Biochemist: A tryptophan on one of the target's strands stands out at this site. What are we working with?

Structural biologist: A YdhG-like domain-containing protein from the Terrabacteria group, and a 73-residue, three-helix minibinder. All structures and binding outcomes here are computational estimates, not measurements.

Biochemist: The target sequence is: MELTGRDVDEFLATLDGPFVDSMRALDAIISEVFAGVTRELWEGVFWGGTEQQIIGYGHTVIARPGKPTVEWFVVGLARQKNHLSVYVNAADENGSLVQQYKGRLGKVKVSSAAITFASIDALELDAFRALLQDAARLTPDAT

The binder starts as: RRISRMEFVRNFYVNLEDISEYAKKIGNDEAIRIIDEFYAFDDDFDDDFDYDEFYDNADELFFELANEYADSL

Modelled complex:
């Protein structure tokens, strides 16, 4: 995964195929909560060897044992072949933030650090906004 | 050095990449298989299916592997 310098607004404006309306609506919601931090497009091969295009919200620097630091995002928005994913790289002393929202977010799959769903209509939007607000509060180092 | 649960989750997808390399280096075939299953499950969505047992087991393994890797350095 790398920052290609491609403009996020241009990416969304030229997006075709499935989930265009959901992608644009979710971007608007996430951008409102993460308005003060970086919003940038990540592209390439990431975890599991799959090609992805991820809108990242909140730029971070990750220290790794025995390796150079890497740049990453707090929240990521991606469309997949048959669903949408929102990555939430946030936690408190009790663990993963998304896991603490299990059962409150609507018709979603809750994984280790992500939620997966069929469309924006699957989400309980008030709880989704609360999740994003907690993620922003828990990551004050994001730029 | 011991990685906290909070650090592990904040860096989850980067940690997953690093522990995948480590598992291959030491020949931990069970960990390699579970990491491969995790990636396959990311493309899977069925709102009637209970993913919780899989993710609970995988997360426990990944957290312990991350600490084992960090200790190996």
């Amino acid at each position: 995964m790398e920052l290609t310098g491609r403009d996020v607004d241009e990416f969304l404006a030229t997006l075709d195929g499935p989930f265009v309306d959901s992608m644009r609506a979710l971007d608007a919601i996430i951008s409102e909560v993460f308005a003060g931090v970086t919003r940038e497009l990540w592209e390439g091969v990431f975890w599991g060897g799959t090609e992805q295009q991820i809108i990242g919200y909140g730029h971070t620097v990750i220290a790794r044992p025995g390796k150079p630091t890497v740049e990453w995002f707090v929240v990521g928005l991606a469309r997949q072949k048959n669903h949408l994913s929102v990555y939430v790289n946030a936690a408190d002393e009790n663990g993963s933030l998304v896991q603490q929202y299990k059962g409150r977010l609507g018709k979603v799959k809750v994984s280790s650090a992500a939620i997966t769903f069929a469309s924006i209509d699957a989400l309980e939007l008030d709880a989704f906004r609360a999740l994003l607000q907690d993620a922003a509060r828990l990551t004050p180092d994001a730029t | 050095r011991r990685i906290s649960r909070m650090e592990f989750v904040r860096n989850f997808y980067v940690n997953l990449e690093d522990i995948s390399e480590y598992a291959k280096k030491i020949g931990n075939d069970e960990a390699i298989r579970i990491i491969d299953e995790f990636y396959a499950f990311d493309d899977d969505f069925d709102d009637d299916f209970d993913y919780d047992e899989f993710y609970d087991n995988a997360d426990e393994l990944f957290f312990e592997l991350a600490n084992e890797y960090a200790d190996s350095l």

Replaced residues are always the binder's, and the partners they touch are the target's. What about methionine in place of Val9, histidine in place of Tyr39 and methionine in place of Asp43?

Structural biologist: Val9, in helix 1, rests on Ala91 and Ser96. In helix 2, Tyr39 lies against Trp47, that tryptophan, and Gly48, while Asp43 grazes Gln80 and His83. Predicted binding is stronger, making this mutant the incumbent, our best so far. Met9 spans Ser96 and Ser112, His39 adds a hydrogen bond to Thr50, and Met43 packs against Gln80. Any of these could contribute.

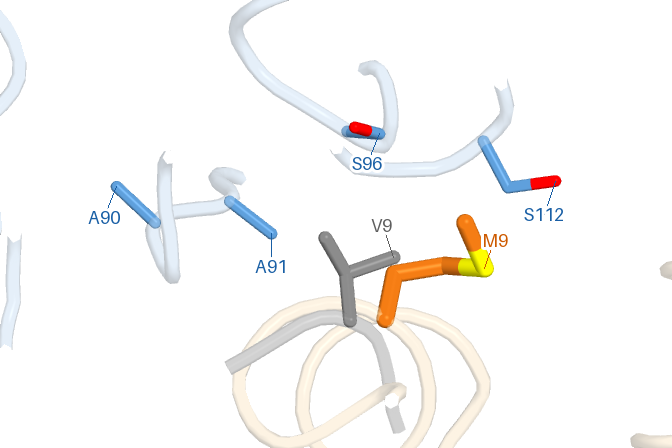
Methionine in place of Val9 near the target's Ala91, Ser96 and Ser112, with old side chains gray, new ones orange and target residues blue. In every panel, a dashed line is a polar contact in that particular model; the description keeps to bonds found in a majority of the models.

Biochemist: What about leucine in place of Glu37, glutamate in place of Phe45 and phenylalanine in place of Tyr55?

Structural biologist: Glu37 has no steady partner, loop residue Phe45 lies on His83, Lys109, Thr116 and Phe117, and Tyr55, in helix 3, meets Ser111. The modelled interaction gets weaker, so the incumbent stays. Phe55 keeps its partner and Leu37 finds none, but Glu45 only skims Asn82 and His83. Lost aromatic packing may contribute.

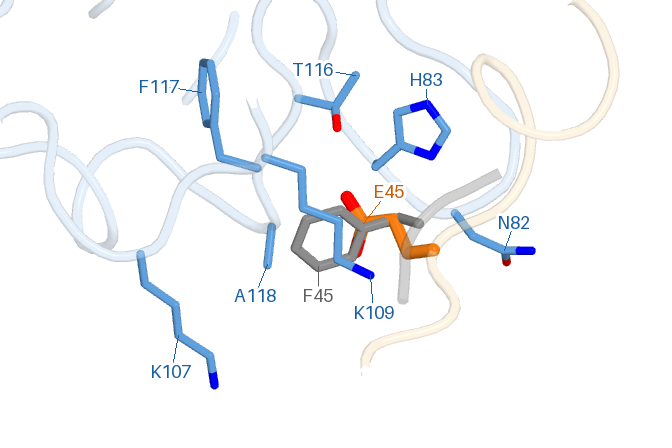
Glutamate in place of Phe45, with the target's His83, Thr116 and Phe117.

Biochemist: And glutamate in place of Asp42, with isoleucine in place of Phe49?

Structural biologist: Asp42 touches Trp47 and hydrogen-bonds to Ser111; Phe49, in the loop, has no lasting contact. This mutant is predicted to bind more tightly and becomes the incumbent. The longer Glu42 both bonds to Ser111 and packs against it, perhaps a better fit. Ile49 makes a backbone hydrogen bond to Lys109 as the binder's Phe41 loses one.

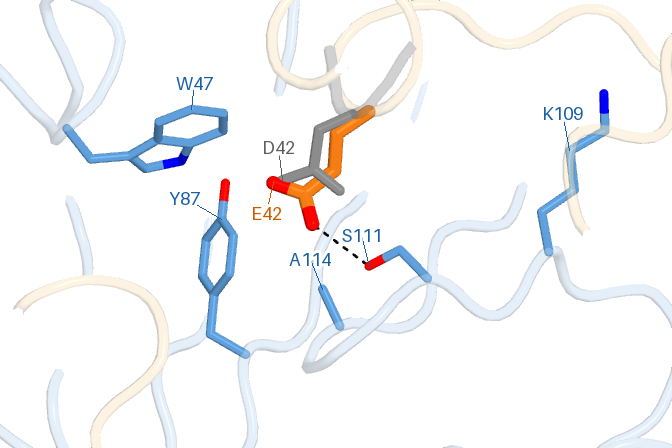
Glutamate in place of Asp42, near the target's Trp47 and Ser111.

Biochemist: Take isoleucine in place of Met6, tyrosine in place of His39, aspartate in place of Glu42 and glutamate in place of Phe45.

Structural biologist: Met6 covers Ala91 and Asp92, His39 bonds to Thr50, Glu42 to Ser111, and Phe45 covers His83 and Thr116 through Ala118. The result is expected to be a weaker binder and is dropped. Ile6 adds Glu93, and Glu45 bonds to Asn82 and His83. These gains apparently cannot offset losing the Thr50 bond and the packing at positions 42 and 45.

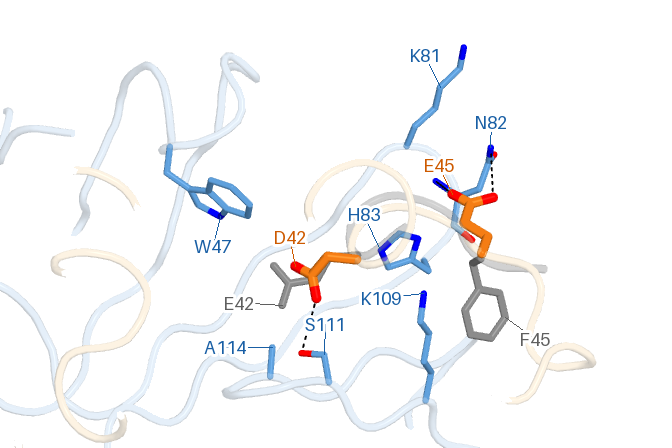
Glutamate in place of Phe45 and aspartate in place of Glu42, with the target's Asn82, His83 and Ser111.

Biochemist: How about tyrosine in place of Asn15, alanine in place of Glu17, leucine in place of Ile35 and histidine in place of Phe38?

Structural biologist: Asn15 has no steady partner, Glu17 and Ile35 brush Trp47, and Phe38 packs against Trp47 and Ser112. The set is predicted to be advantageous and is carried forward. His38 keeps a ring against Trp47 while hydrogen-bonding to Ser112, and Tyr15 lies on Arg64; both plausibly help. Ala17 and Leu35 make little or no contact.

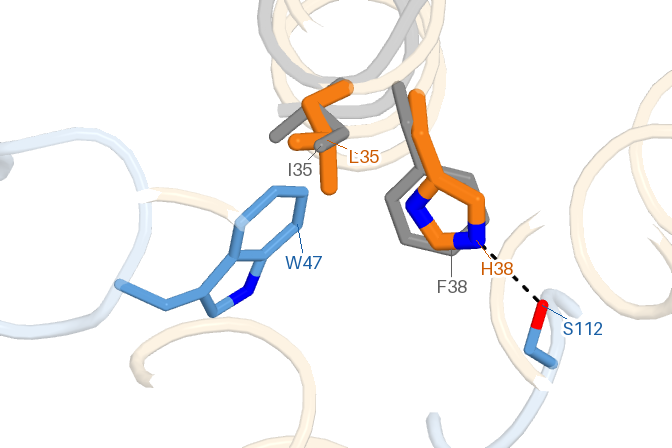
Histidine in place of Phe38 and leucine in place of Ile35, with the target's Trp47 and Ser112.

Biochemist: Suppose we have alanine in place of Met6, glutamate in place of Phe45 and glutamate in place of Tyr51.

Structural biologist: Met6 and Phe45 sit as before, and Tyr51, in the loop, grazes Lys109. Predicted binding is weaker, leaving the incumbent standing. Glu51 forms a salt bridge with Lys109, but Ala6 loses Ala91 and Glu45 leaves the Phe117 patch. Reduced packing probably outweighs the new charge pair.

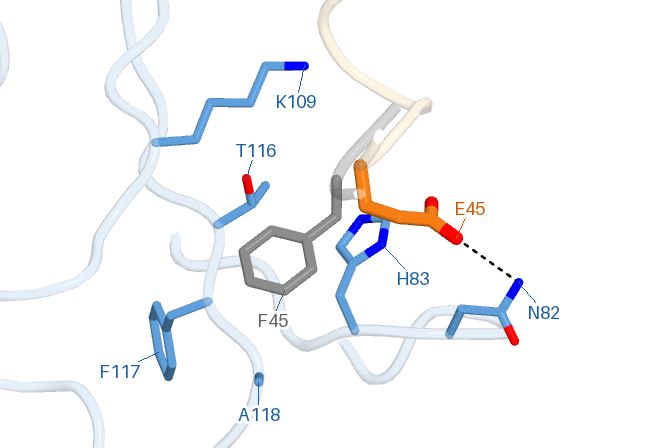
Glutamate in place of Phe45, near the target's Asn82, His83 and Phe117.

Biochemist: What of leucine in place of Phe12 and valine in place of Ala70?

Structural biologist: Phe12 rests on Ser112 and Ala113, and Ala70, in helix 3, on Pro65. Both replacements are predicted to be tolerated, without displacing the incumbent. The partners stay the same, suggesting that leucine can cover this small patch without a ring.

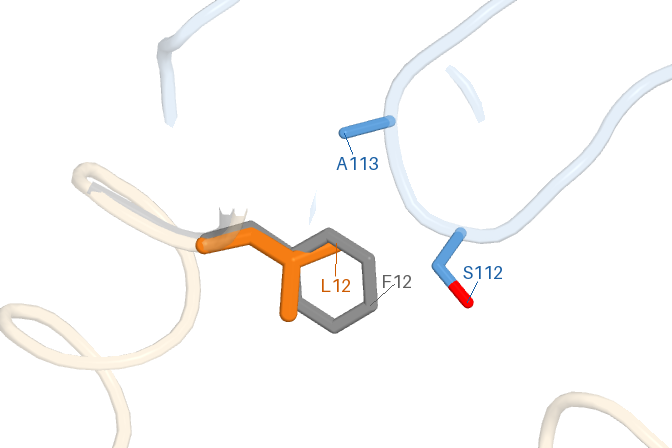
Leucine in place of Phe12, beside the target's Ser112 and Ala113.

Biochemist: And lysine in place of Arg5, leucine in place of Phe12 and glutamate in place of Tyr51?

Structural biologist: Arg5 has no steady partner, Phe12 covers Ser112 and Ala113, and Tyr51 skims Lys109. Predicted binding is far weaker, and the mutant is discarded. It has no reliable docked arrangement, so contacts cannot explain this. Since Leu12 was just tolerated, suspicion falls on the other replacements or the combination.

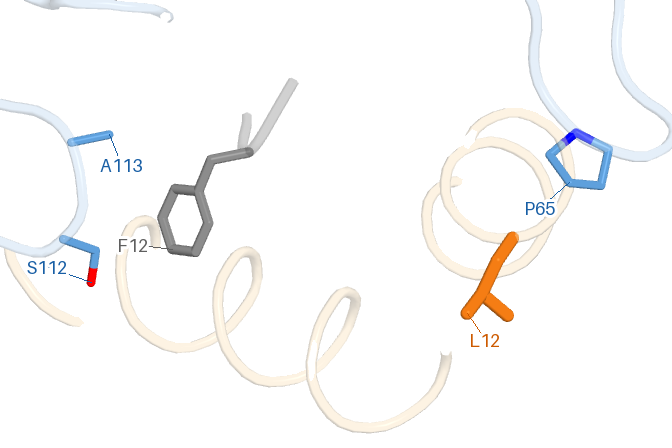
Leucine in place of Phe12, with the mutant laid onto the earlier design's pose near the target's Ser112 and Ala113.

Biochemist: Consider tyrosine in place of Glu21, lysine in place of Asp44 and leucine in place of Tyr55.

Structural biologist: Glu21 pairs with Lys67, Asp44 makes a backbone hydrogen bond to Lys109, and Tyr55 touches Ser111. The modelled interaction holds about level, so the incumbent remains. Tyr21 loses the salt bridge, while Lys44 and Leu55 keep their contacts; a backbone bond need not depend on side-chain charge. The binder's Phe41 gains Lys109 and Ser111, possibly compensating.

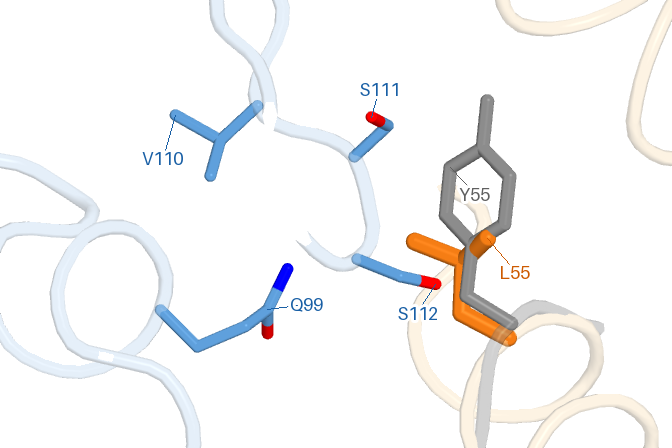
Leucine in place of Tyr55, near the target's Val110 and Ser111.

Biochemist: What about glutamine in place of Ile3, valine in place of Tyr13, isoleucine in place of Leu35 and phenylalanine in place of Ile49?

Structural biologist: Ile3 touches Pro65, and Tyr13 nestles among Phe46, Trp47, Tyr87 and Ala113. Leu35 brushes Trp47, and Ile49 brushes Lys109. This is expected to be a much weaker binder and is set aside. Gln3 keeps Pro65, and Ile35 and Phe49 lose only glancing contacts. Val13 no longer reaches Tyr87 or Ala113, so an underfilled aromatic pocket is the likeliest cause.

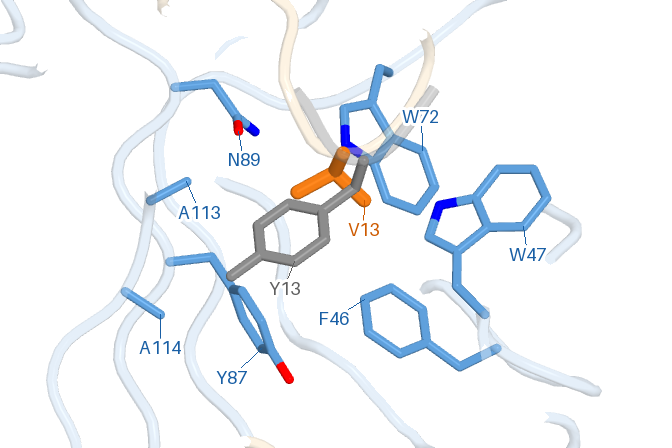
Valine in place of Tyr13, among the target's Phe46, Trp47, Tyr87 and Ala113.

Biochemist: Take phenylalanine in place of Glu7, threonine in place of Phe12, threonine in place of His38 and phenylalanine in place of Ile49.

Structural biologist: Glu7 skims Ala63 and Ile49 skims Lys109, while Phe12 packs on Ser112 and Ala113, and His38 engages Trp47 and Ser112. The set is predicted to be severely damaging and is not kept. Phe7 gains Ile62 and Phe49 finds no partner. Thr12 hardly reaches its patch and Thr38 loses the Ser112 bond, suggesting that threonine is too short at one or both positions.

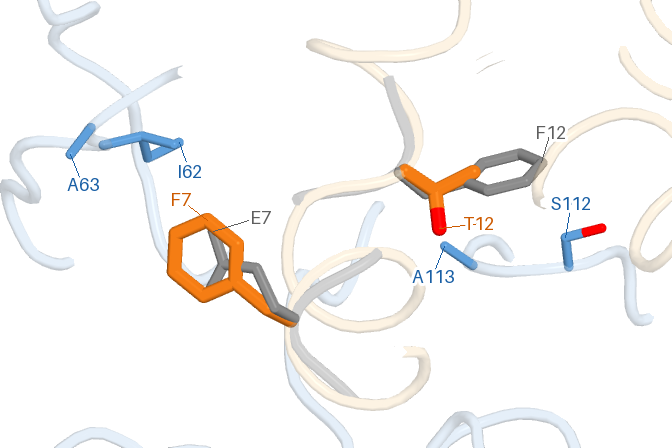
Threonine in place of Phe12 and phenylalanine in place of Glu7, with the target's Ile62, Ala63, Ser112 and Ala113.

Biochemist: How about glutamate in place of Met9, lysine in place of Asp18, arginine in place of His39 and methionine in place of Ala70?

Structural biologist: Met9 spans Ser96 and Ser112, Asp18 forms salt bridges with Arg64 and Lys67, His39 bonds to Thr50, and Ala70 meets Pro65. The modelled interaction gets much weaker; the incumbent holds. Glu9 and Arg39 bond to the backbones of Ser96 and Gly48 respectively, and Met70 moves to Arg64 and Lys67. Lys18 loses the salt bridges, as does the binder's Glu21. Placing positive charge beside that basic loop probably hurts.

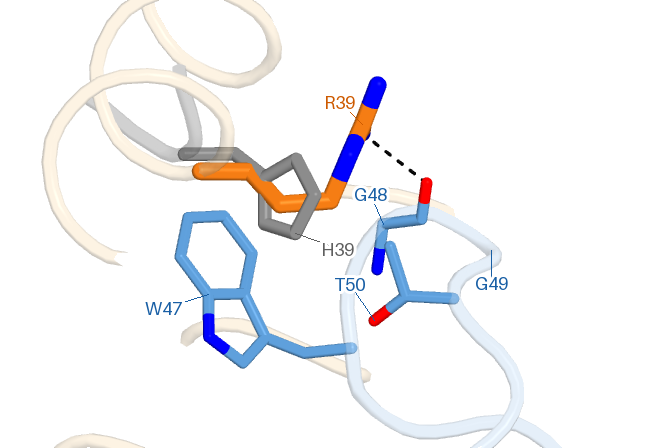
Arginine in place of His39, near the target's Trp47, Gly48 and Thr50.

Biochemist: And phenylalanine in place of Met6, asparagine in place of Arg10, isoleucine in place of Val14 and phenylalanine in place of Leu35?

Structural biologist: Met6 covers Ala91 and Asp92, Arg10 pairs with Asp141, Val14 fits against Arg64, Val70 and Trp72, and Leu35 grazes Trp47. This mutant is predicted to bind far more weakly and is dropped. Asn10 trades the salt bridge for a bond to Ala91's backbone. The other replacements keep their partners, though the binder's Met9 loses Ser112 and Tyr15 loses Arg64. Added bulk may unsettle helix 1, but the contacts identify no single cause.

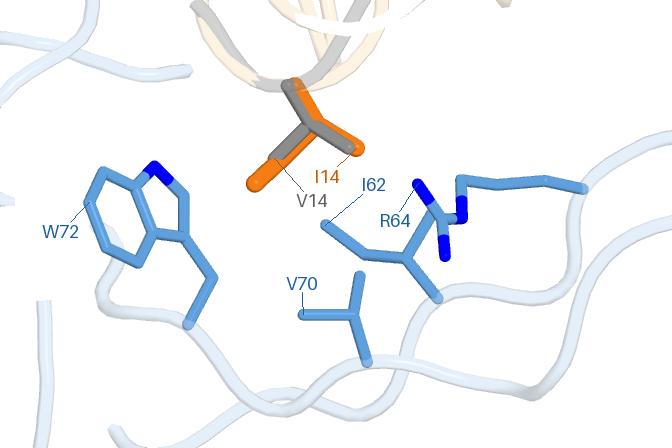
Isoleucine in place of Val14, against the target's Arg64, Val70 and Trp72.

Biochemist: What of serine in place of Ala31 and glutamate in place of Tyr51?

Structural biologist: Ala31 has no steady partner, and Tyr51 skims Lys109. Predicted binding is essentially unchanged, and so is the incumbent. Ser31 stays clear of the target, and Glu51's salt bridge to Lys109 apparently adds little. With Leu12 also tolerated, the earlier failure involving both points to Lys5 or the combination.

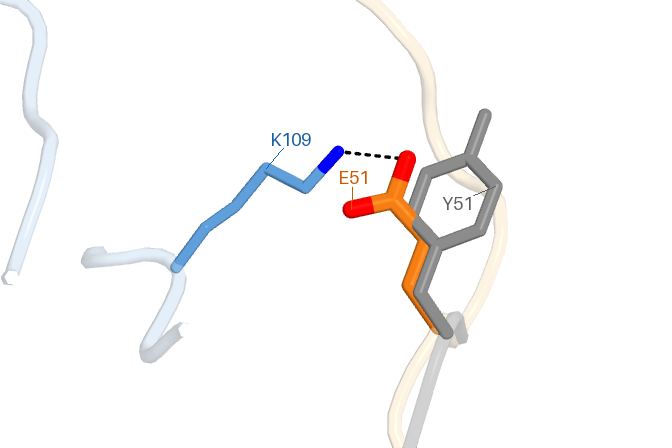
Glutamate in place of Tyr51, beside the target's Lys109.

Biochemist: Suppose we have aspartate in place of Glu21, isoleucine in place of Glu42, lysine in place of Met43 and leucine in place of Asp52.

Structural biologist: Glu21 pairs with Lys67, Glu42 bonds to Ser111, Met43 lies on Gln80, and Asp52 pairs with Lys102. Predicted binding is much weaker, so this goes no further. The binder shifts: Ile42 meets Trp47, Lys43 has no partner, Asp21 only grazes Lys67, and Leu52 skims Ser112. The hydrogen bonds from the binder's His38 and His39 also vanish. Removing several polar anchors together probably loosens its position.

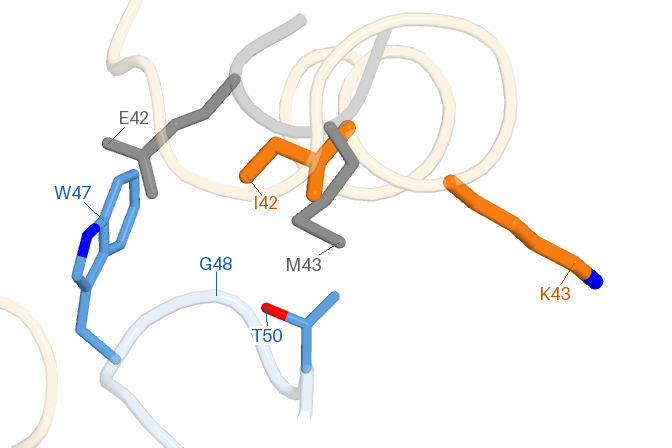
Isoleucine in place of Glu42 and lysine in place of Met43, with the old binder laid onto the new pose near the target's Trp47, Gly48 and Thr50.

Biochemist: Consider tyrosine in place of His38, glutamine in place of Met43, glutamate in place of Phe45 and phenylalanine in place of Ile49.

Structural biologist: His38 engages Trp47 and Ser112, Met43 touches Gln80, Phe45 covers the Phe117 patch, and Ile49 brushes Lys109. The set is predicted to be tolerated, but the incumbent stays. Tyr38 keeps Trp47 and bonds to both the side chain and backbone of Ser112. Gln43 makes only light contacts, Phe49 none, and Glu45 packs against Asn82 and His83. Phe45 is therefore replaceable here, perhaps because Tyr38 compensates.

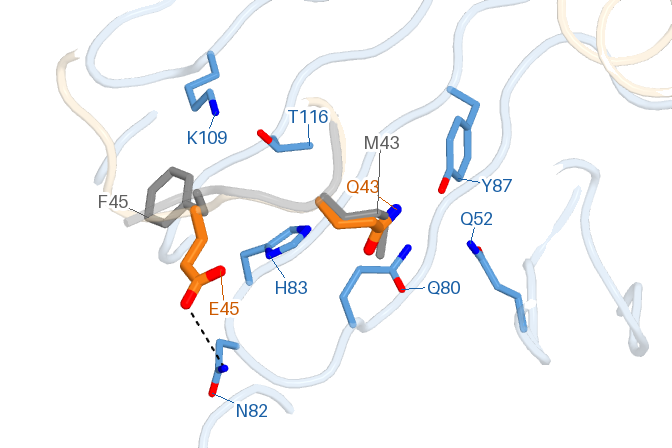
Glutamate in place of Phe45 and glutamine in place of Met43, with the target's Gln80, Asn82 and His83.

Biochemist: What about tyrosine in place of Val14, glutamine in place of Tyr15, asparagine in place of Asp46 and valine in place of Asp59?

Structural biologist: Val14 sits against Arg64, Val70 and Trp72, Tyr15 lies on Arg64, Asp46 skims Asn82, and Asp59 bonds to Ser112. The mutant is expected to be a far weaker binder and is rejected. No trustworthy complex emerges, so there are no contacts to read. Crowding at position 14 would fit the isoleucine result, but neither mutant isolates it.

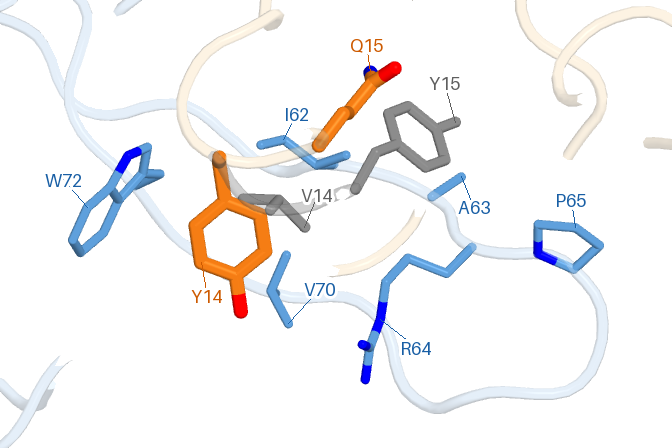
Tyrosine in place of Val14 and glutamine in place of Tyr15, with the target's Arg64, Val70 and Trp72.

Biochemist: And leucine in place of Phe12, with phenylalanine in place of Tyr55?

Structural biologist: Phe12 covers Ser112 and Ala113, and Tyr55 meets Ser111. The modelled interaction stays about the same, and the incumbent remains. Both replacements keep those partners, so the tyrosine's hydroxyl seems dispensable.

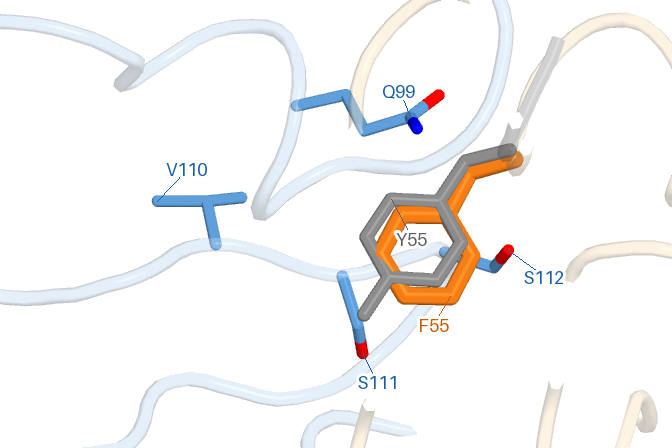
Phenylalanine in place of Tyr55, near the target's Val110 and Ser111.

Biochemist: Which design comes out best overall?

Structural biologist: The incumbent, carrying Met9, Tyr15, Ala17, Leu35, His38, His39, Glu42, Met43 and Ile49. It has a confidently modelled interface and is predicted to bind far more tightly than the starting design.

Its sequence is: RRISRMEFMRNFYVYLADISEYAKKIGNDEAIRILDEHHAFEMDFDDDIDYDEFYDNADELFFELANEYADSL

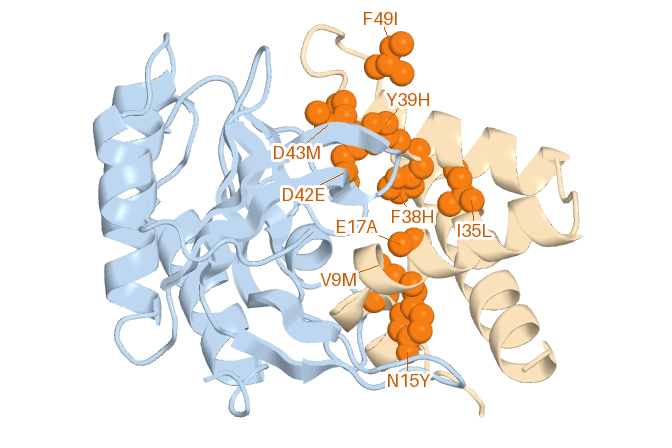
The final complex, with the target pale blue, the binder pale orange and side chains that differ from the start as orange spheres.

Biochemist: So what does this target want from a binder?

Structural biologist: Most replacements came in groups, so individual preferences are inferences. On helix 1, the predictions favor a large aromatic at 13 for the target's pocket around Trp47 and Tyr87, phenylalanine or leucine at 12, and compact valine at 14. An acid at 18 suits the target's Arg64 and Lys67.

On helix 2, they favor hydrogen-bonding rings at 38 and 39, lying on the target's Trp47 and reaching its Ser112 and Thr50, and glutamate at 42 for its Ser111. Phenylalanine is the safer choice at 45, while 51 and 55 allow variety. They disfavor shrinking 12 or 13 to a short side chain, enlarging 14, putting positive charge at 18, and removing the acids at 42 and 52 together.